Scientist: The target is the pentacotripeptide-repeat region of a PRORP domain-containing protein from wheat, Triticum aestivum.

Target sequence: MVSYSILLHRYATEGCFADMINLFNFMASNGITPNRQIFNILVDAYTKRGMVDEAMLIFTEMQGQGVSPDVVPYAIVIAAFCRTGRMDDAMDKVNQMIGKGVQSNTVVYHFLIQGFCTHGDLGKVKELVFEMTNKGIPPPNFVFFSSIISSL

Starting minibinder: DDPDDDADDDDDDEDEEEEARLARRMLRRLMRRFKGRPISPERREEIKEILYLFLPLYPDTAENRPVRRAIFAALRLIEEADQ

A model of the two together, with the target as the first chain:
Amino acid sequence: MVSYSILLHRYATEGCFADMINLFNFMASNGITPNRQIFNILVDAYTKRGMVDEAMLIFTEMQGQGVSPDVVPYAIVIAAFCRTGRMDDAMDKVNQMIGKGVQSNTVVYHFLIQGFCTHGDLGKVKELVFEMTNKGIPPPNFVFFSSIISSL
Amino acid sequence: DDPDDDADDDDDDEDEEEEARLARRMLRRLMRRFKGRPISPERREEIKEILYLFLPLYPDTAENRPVRRAIFAALRLIEEADQ
Repeated sequence: MVSYSILLHRYATEGCFADMINLFNFMASNGITPNRQIFNILVDAYTKRGMVDEAMLIFTEMQGQGVSPDVVPYAIVIAAFCRTGRMDDAMDKVNQMIGKGVQSNTVVYHFLIQGFCTHGDLGKVKELVFEMTNKGIPPPNFVFFSSIISSL
Repeated sequence: DDPDDDADDDDDDEDEEEEARLARRMLRRLMRRFKGRPISPERREEIKEILYLFLPLYPDTAENRPVRRAIFAALRLIEEADQ
């Protein structure tokens, strides 16, 4: 499992997308079940290429094989939805994450707040900032804060 | 404190200067928005409300002072634009 993760990560970083998919298919053909790290690499690689709907299929496959997503793949997909203005899809995924008992964190809140700022829904921004305070979520660092304010 | 690596006094000084540059850029962008395009009084109040909602996330500590200064600077800029 570790050597597959290293090779998949290298293919993803080097932009060798076809090799990455072939290796994933090779694992499936040989009855090798990917772990959480491998699924996270795939989800990240698909979203970085703008293939968000395909990343969602990988996410669904992860769940179908009994590999529970942690906050990492949720954050990756949520960020991708936020960047493309698909804010309803982003919020649906947040609700799914919480419904599965996966706790949100500062990174997820940052993407959501940034997305709503960029797309002009300041009412939602107010709700999210208030929620962070009430839940005791650690605040964004100065870089993230300045980015948010610059988007208002 | 003077760690062996990236957190020494020189690195801290560069981080503080970078934070100051980010704060100035942030404030210039806000100023252009308020001067170059009319923003409704309702929108200005929403932005102020959001800034006030951020304050409790950054308790008044030395670590949070740059963010808190940036918040208050943004609030003053918006108040000046209400003239």

Colleague: All structures and binding effects here are computed, not measured.

Scientist: The first step is E19L/E49Q. Binder E19, in helix 1, touches target F142, and E49, in helix 2, forms a salt bridge with target K126. What happens?

Colleague: Predicted binding is weaker. L19 only grazes F142, Q49 makes a hydrogen bond to K126, and binder E46 also loses its salt bridge there. Losing charge pairing probably hurts, so the start remains the working design.

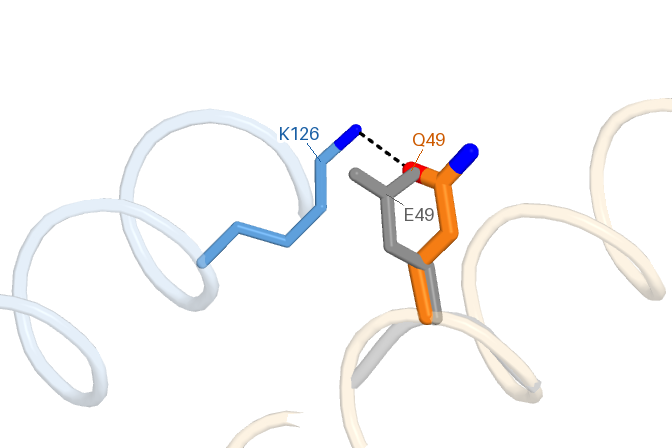
E49Q beside target K126, with the old side chain gray, the new one orange and target residues blue. Throughout, dashed lines are the polar contacts of just the one model drawn; the text goes by what most predictions agree on, which may be fewer bonds.

Scientist: And M26W/I50Y? In helix 1, M26 rests on target S146 and I149; in helix 2, I50 sits among target L122, V125, K126 and L152.

Colleague: It ranks far lower. W26 adds target F142 and a hydrogen bond to S150, while Y50 trades K126 for C117. Binder R43 and E46 lose L122, suggesting that the bulky rings shift the fit.

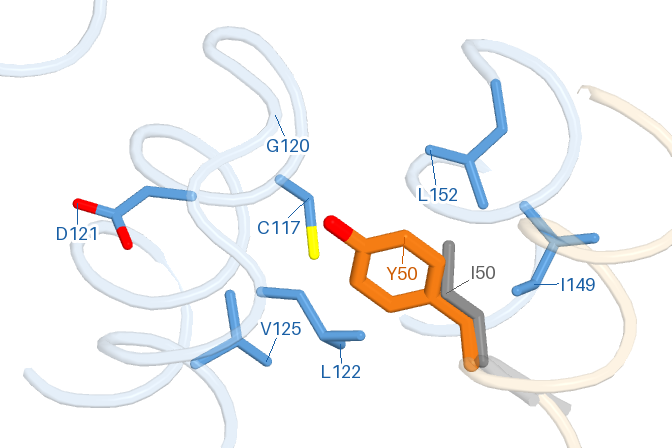
I50Y near target C117, L122, V125 and L152, with the old binder overlaid on the new pose.

Scientist: What about E49V/L57Y? E49 pairs with target K126, and L57, further along helix 2, meets target M132 and T133.

Colleague: That is expected to reduce affinity sharply, and the complex cannot be modelled reliably. Valine cannot form a salt bridge and tyrosine may be too large, but both explanations are conjecture.

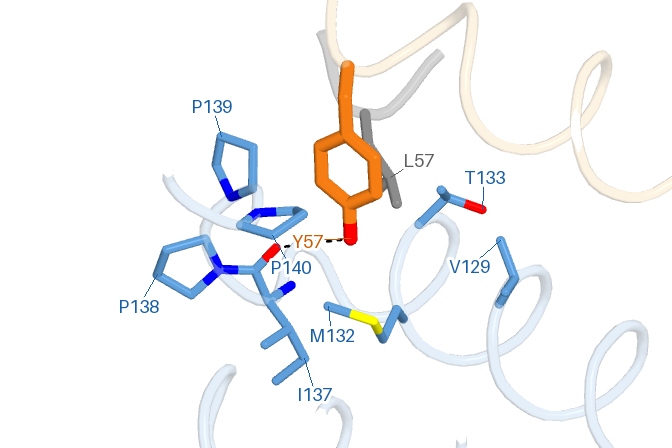
L57Y with target V129, M132, T133 and P139.

Scientist: Next is M26Y/I47Q. M26 contacts target S146 and I149, and I47, in helix 2, touches target L152.

Colleague: The pair is inferior by the score. Y26 adds target S150, and Q47 hydrogen-bonds to the L152 backbone. Those polar groups may not repay the cost of shedding water.

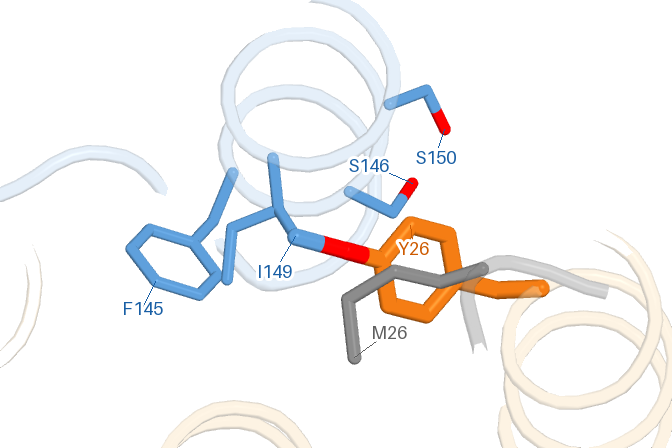
M26Y with target F145, S146, I149 and S150.

Scientist: How does F54V/I71M fare? F54, in helix 2, spans target V129, F145, I148 and I149, and I71, in helix 3, meets F145.

Colleague: Predicted binding is much weaker, with no dependable placement of the binder. Valine plausibly leaves a hole where the ring covered a hydrophobic patch, though I71M may contribute.

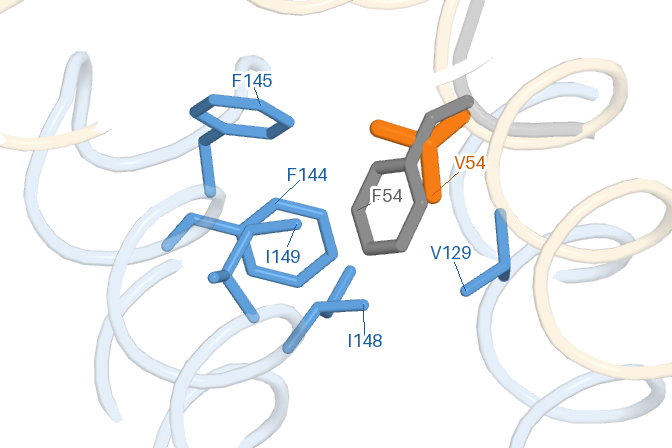
F54V with target V129, F145, I148 and I149.

Scientist: Then L30M/E46D? L30, in helix 1, touches target I149; E46, in helix 2, meets target L122 and pairs with K126.

Colleague: It is predicted to be harmless, but brings no gain and is not kept. M30 only brushes I149, while D46 retains L122 and the salt bridge. A shorter acid apparently suffices.

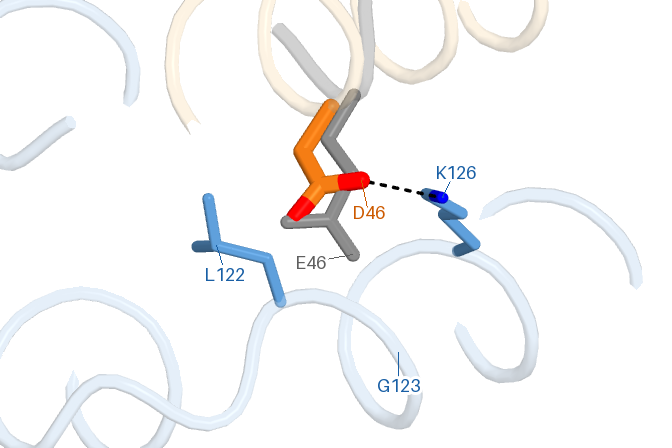
E46D with target L122, G123 and K126.

Scientist: Consider R29E/I50L. R29, in helix 1, skims target S150, and I50 lies among target L122, V125, K126 and L152.

Colleague: It ranks much lower, and the binding geometry is uncertain. Leucine branches differently from isoleucine and may fit poorly, but the charge reversal could also be responsible.

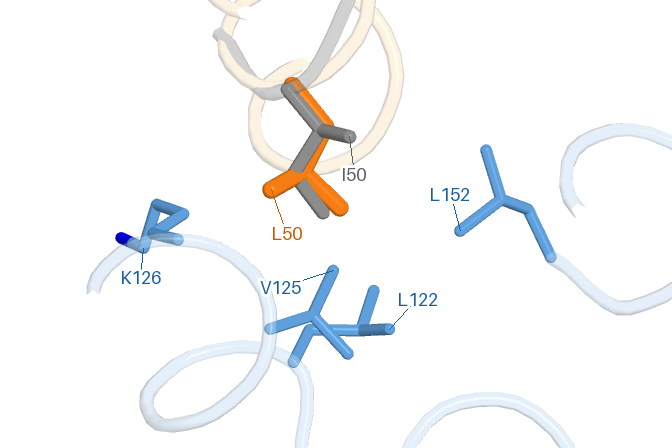
I50L near target L122, V125, K126 and L152, with the variant overlaid on the earlier pose.

Scientist: What of E19F/M26F? E19 lies against target F142, and M26 against target S146 and I149.

Colleague: This is predicted to be harmful. F26 keeps both partners, but F19 finds no lasting contact, binder A23 loses F142, and E46 loses its salt bridge. The rings may seat helix 1 less well.

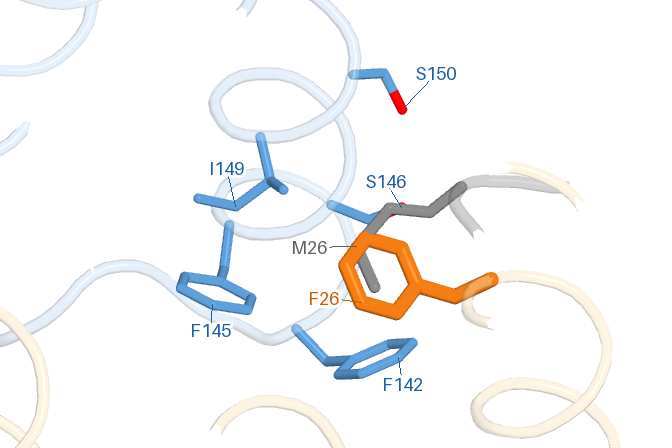
M26F with target F142, F145, S146, I149 and S150.

Scientist: Now Y58V/V67F. Y58, in a loop, touches target P139 and F145 and hydrogen-bonds to the P140 backbone. V67, in helix 3, meets target F142 and F145.

Colleague: A large drop in affinity is expected. V58 retains only F145, and F67 gains no new partner. Valine has neither tyrosine's reach nor its hydroxyl, which probably costs the loop its anchor.

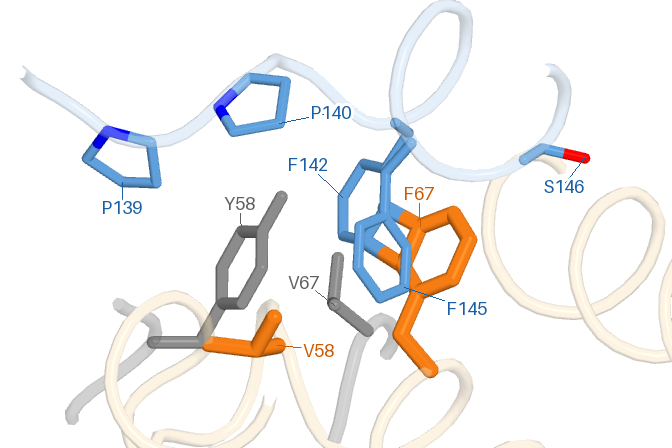
Y58V and V67F with target P139, P140, F142 and F145.

Scientist: And E19Q/R33Y? E19 touches target F142. R33, in helix 1, rests on target L152 and hydrogen-bonds to the backbone of S150 and L152.

Colleague: Predicted binding weakens. Q19 drifts from F142, and Y33 holds L152 but loses the S150 bond. Arginine's several donors may suit these backbone oxygens better than a single hydroxyl.

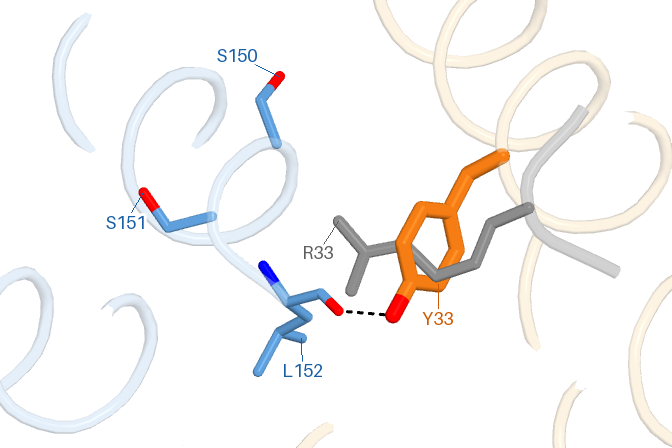
R33Y with target S150, S151 and L152.

Scientist: Suppose M26T/R43V. M26 covers target S146 and I149, and R43, in helix 2, leans on target L122.

Colleague: That ranks lower. T26 makes no consistent contact, V43 hardly reaches L122, and binder R33 loses its bond to target S150. Both replacements seem too short.

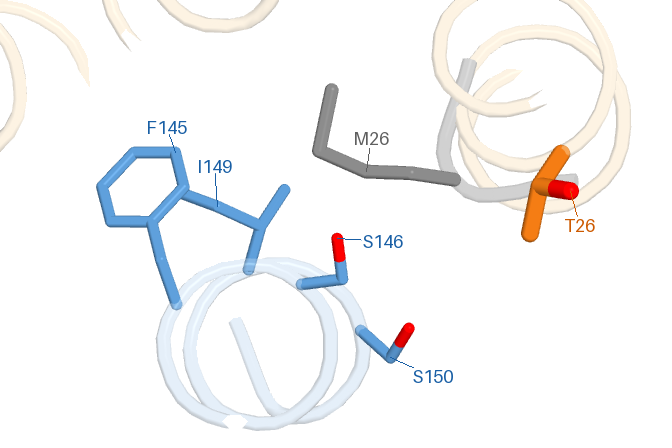
M26T with target F145, S146, I149 and S150.

Scientist: What about F34Y/P56R? F34, in helix 1, has no regular target partner, and P56, in helix 2, skims target T133.

Colleague: The pair is expected to enhance affinity and becomes the working design. Y34 hydrogen-bonds to the target's L152 backbone, as binder R43 now does, while R56 only grazes target F130 and T133. The new hydroxyl may help, and removing proline may steady the helix; their shares are unknown.

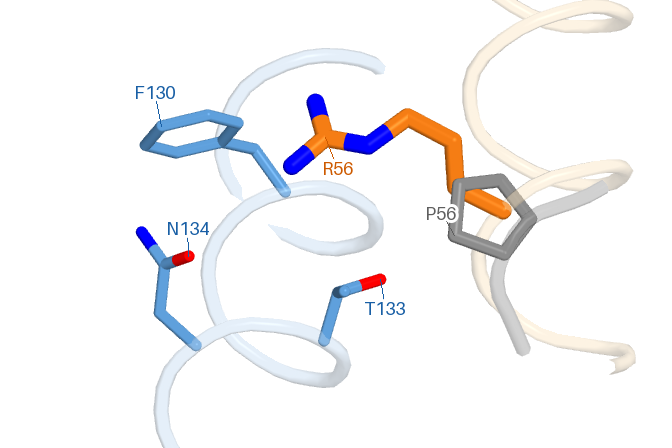
P56R with target F130, T133 and N134.

Scientist: Next, I47S/R56L. I47 now only brushes target L122 and L152, and R56 lightly meets target F130 and T133.

Colleague: It is far inferior by the score. S47 touches L152, L56 grazes T133, and binder M26 loses a recently gained contact with target F145. The contacts don't explain so large a drop, and neither edit is kept.

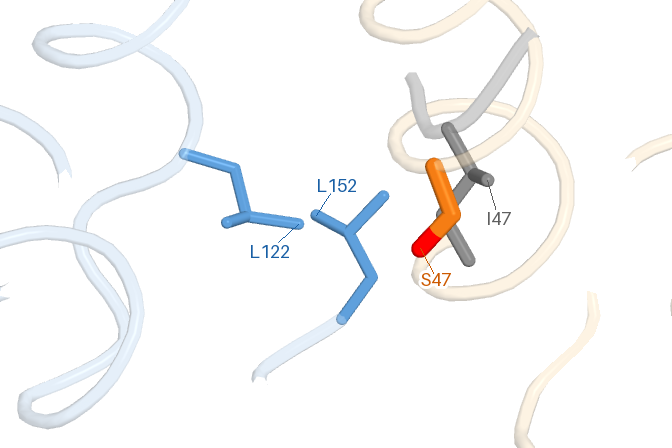
I47S with target L122 and L152.

Scientist: And I50T/V67K? I50 fills the space among target L122, V125, K126 and L152, and V67 meets target F142 and F145.

Colleague: Predicted binding is far weaker. T50 keeps only faint contacts, while K67 adds target N141 and retains both rings. Threonine probably underfills the site, and a charge may be unwelcome beside those aromatics.

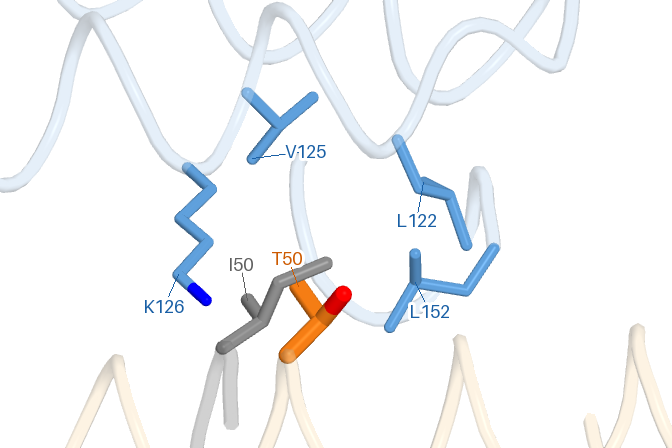
I50T with target L122, V125, K126 and L152.

Scientist: How about L53A/I71L? L53, in helix 2, touches target K126, V129 and F130, and I71 touches target F145.

Colleague: It ranks higher, so both edits join the working design. A53 keeps V129 and F130, and L71 keeps F145. Several contacts disappear, including binder F54's with F145, so contacts don't explain the gain. Both new residues favor helices, which may matter.

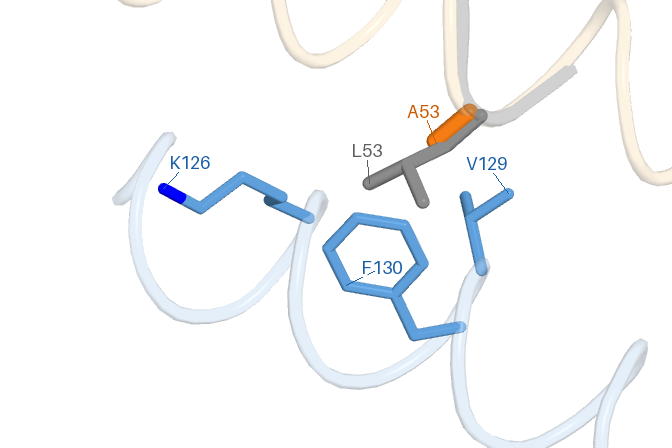
L53A with target K126, V129 and F130.

Scientist: Then L51F/A74L? L51, in helix 2, contacts target I149, which A74, in helix 3, only skims.

Colleague: That is predicted to be harmful. F51 adds target L152 and L74 presses on I149, but binder E19, Y34 and A70 lose contacts with target F142, L152 and F145, respectively. The added bulk may displace its neighbors.

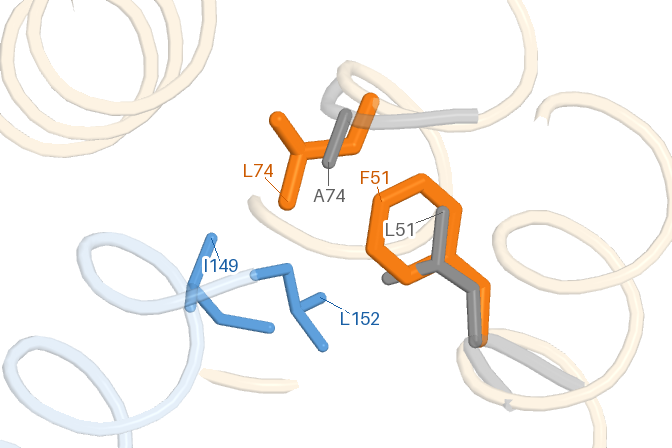
L51F and A74L with target I149 and L152.

Scientist: What does D1S/L51F do? D1, at the binder's loop-like tip, has no stable target contact, and L51 touches target I149.

Colleague: Predicted binding is about the same, and the working design stands. S1 stays free, while F51 again meets I149 and L152. The ring seems tolerated, pointing to A74L, alone or combined with it, as the previous step's problem.

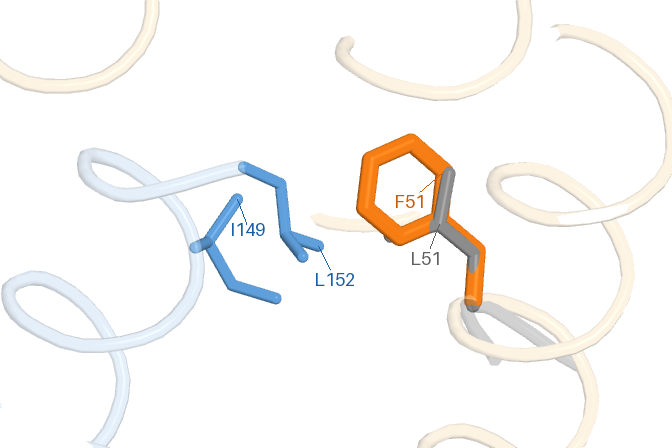
L51F with target I149 and L152.

Scientist: And M26L/A74L? M26 touches target F145, S146 and I149, and A74 grazes I149.

Colleague: The pair is expected to reduce affinity. L26 keeps only I149, which L74 scarcely meets. Binder E19 and Y34 again lose contacts, despite new hydrogen bonds elsewhere. Leucine may crowd position 74 and lack methionine's reach at 26.

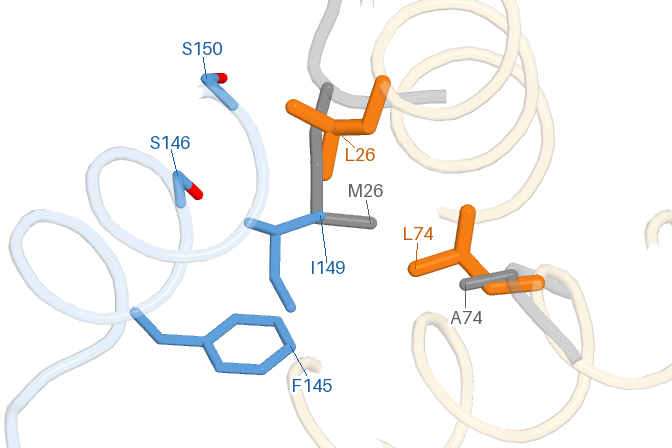
M26L and A74L with target F145, S146, I149 and S150.

Scientist: Which design is best overall?

Colleague: The one carrying F34Y/P56R and L53A/I71L. It ranks far above the start, and its interface is predicted with confidence.

Final sequence: DDPDDDADDDDDDEDEEEEARLARRMLRRLMRRYKGRPISPERREEIKEILYAFLRLYPDTAENRPVRRALFAALRLIEEADQ

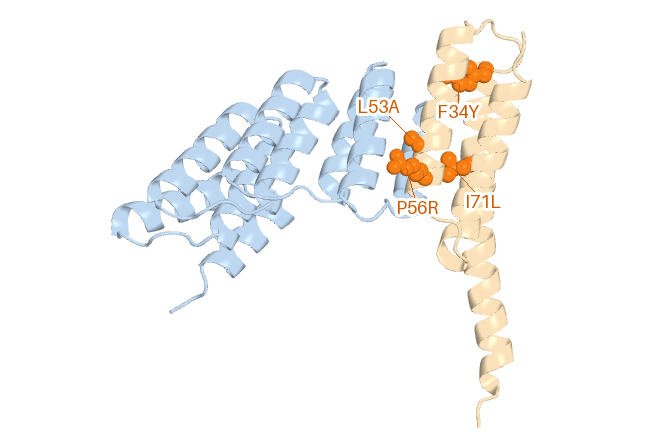
The final complex, with the target pale blue, the binder pale orange and changed side chains as orange spheres.

Scientist: What does this target want from a binder?

Colleague: The predictions favor a closely fitted hydrophobic center: binder I50 among target L122, V125 and L152, F54 against target V129, I148 and I149, and flexible M26 across target F145, S146 and I149. Medium-sized nonpolar binder residues complete it, with L57 near target M132 and V67 and L71 on target F145.

At the edges, they favor donors to the target backbone, namely binder R33 and Y34 near L152 and Y58 at P140, plus an acid at binder 49 facing target K126. The higher-ranking designs also bring arginine at binder 56 and alanine at 53.

They argue against reshaping binder 26 or 50, replacing E19, shrinking F54 or Y58, and enlarging A74. Because every step pairs two edits, these single-position preferences remain inferences.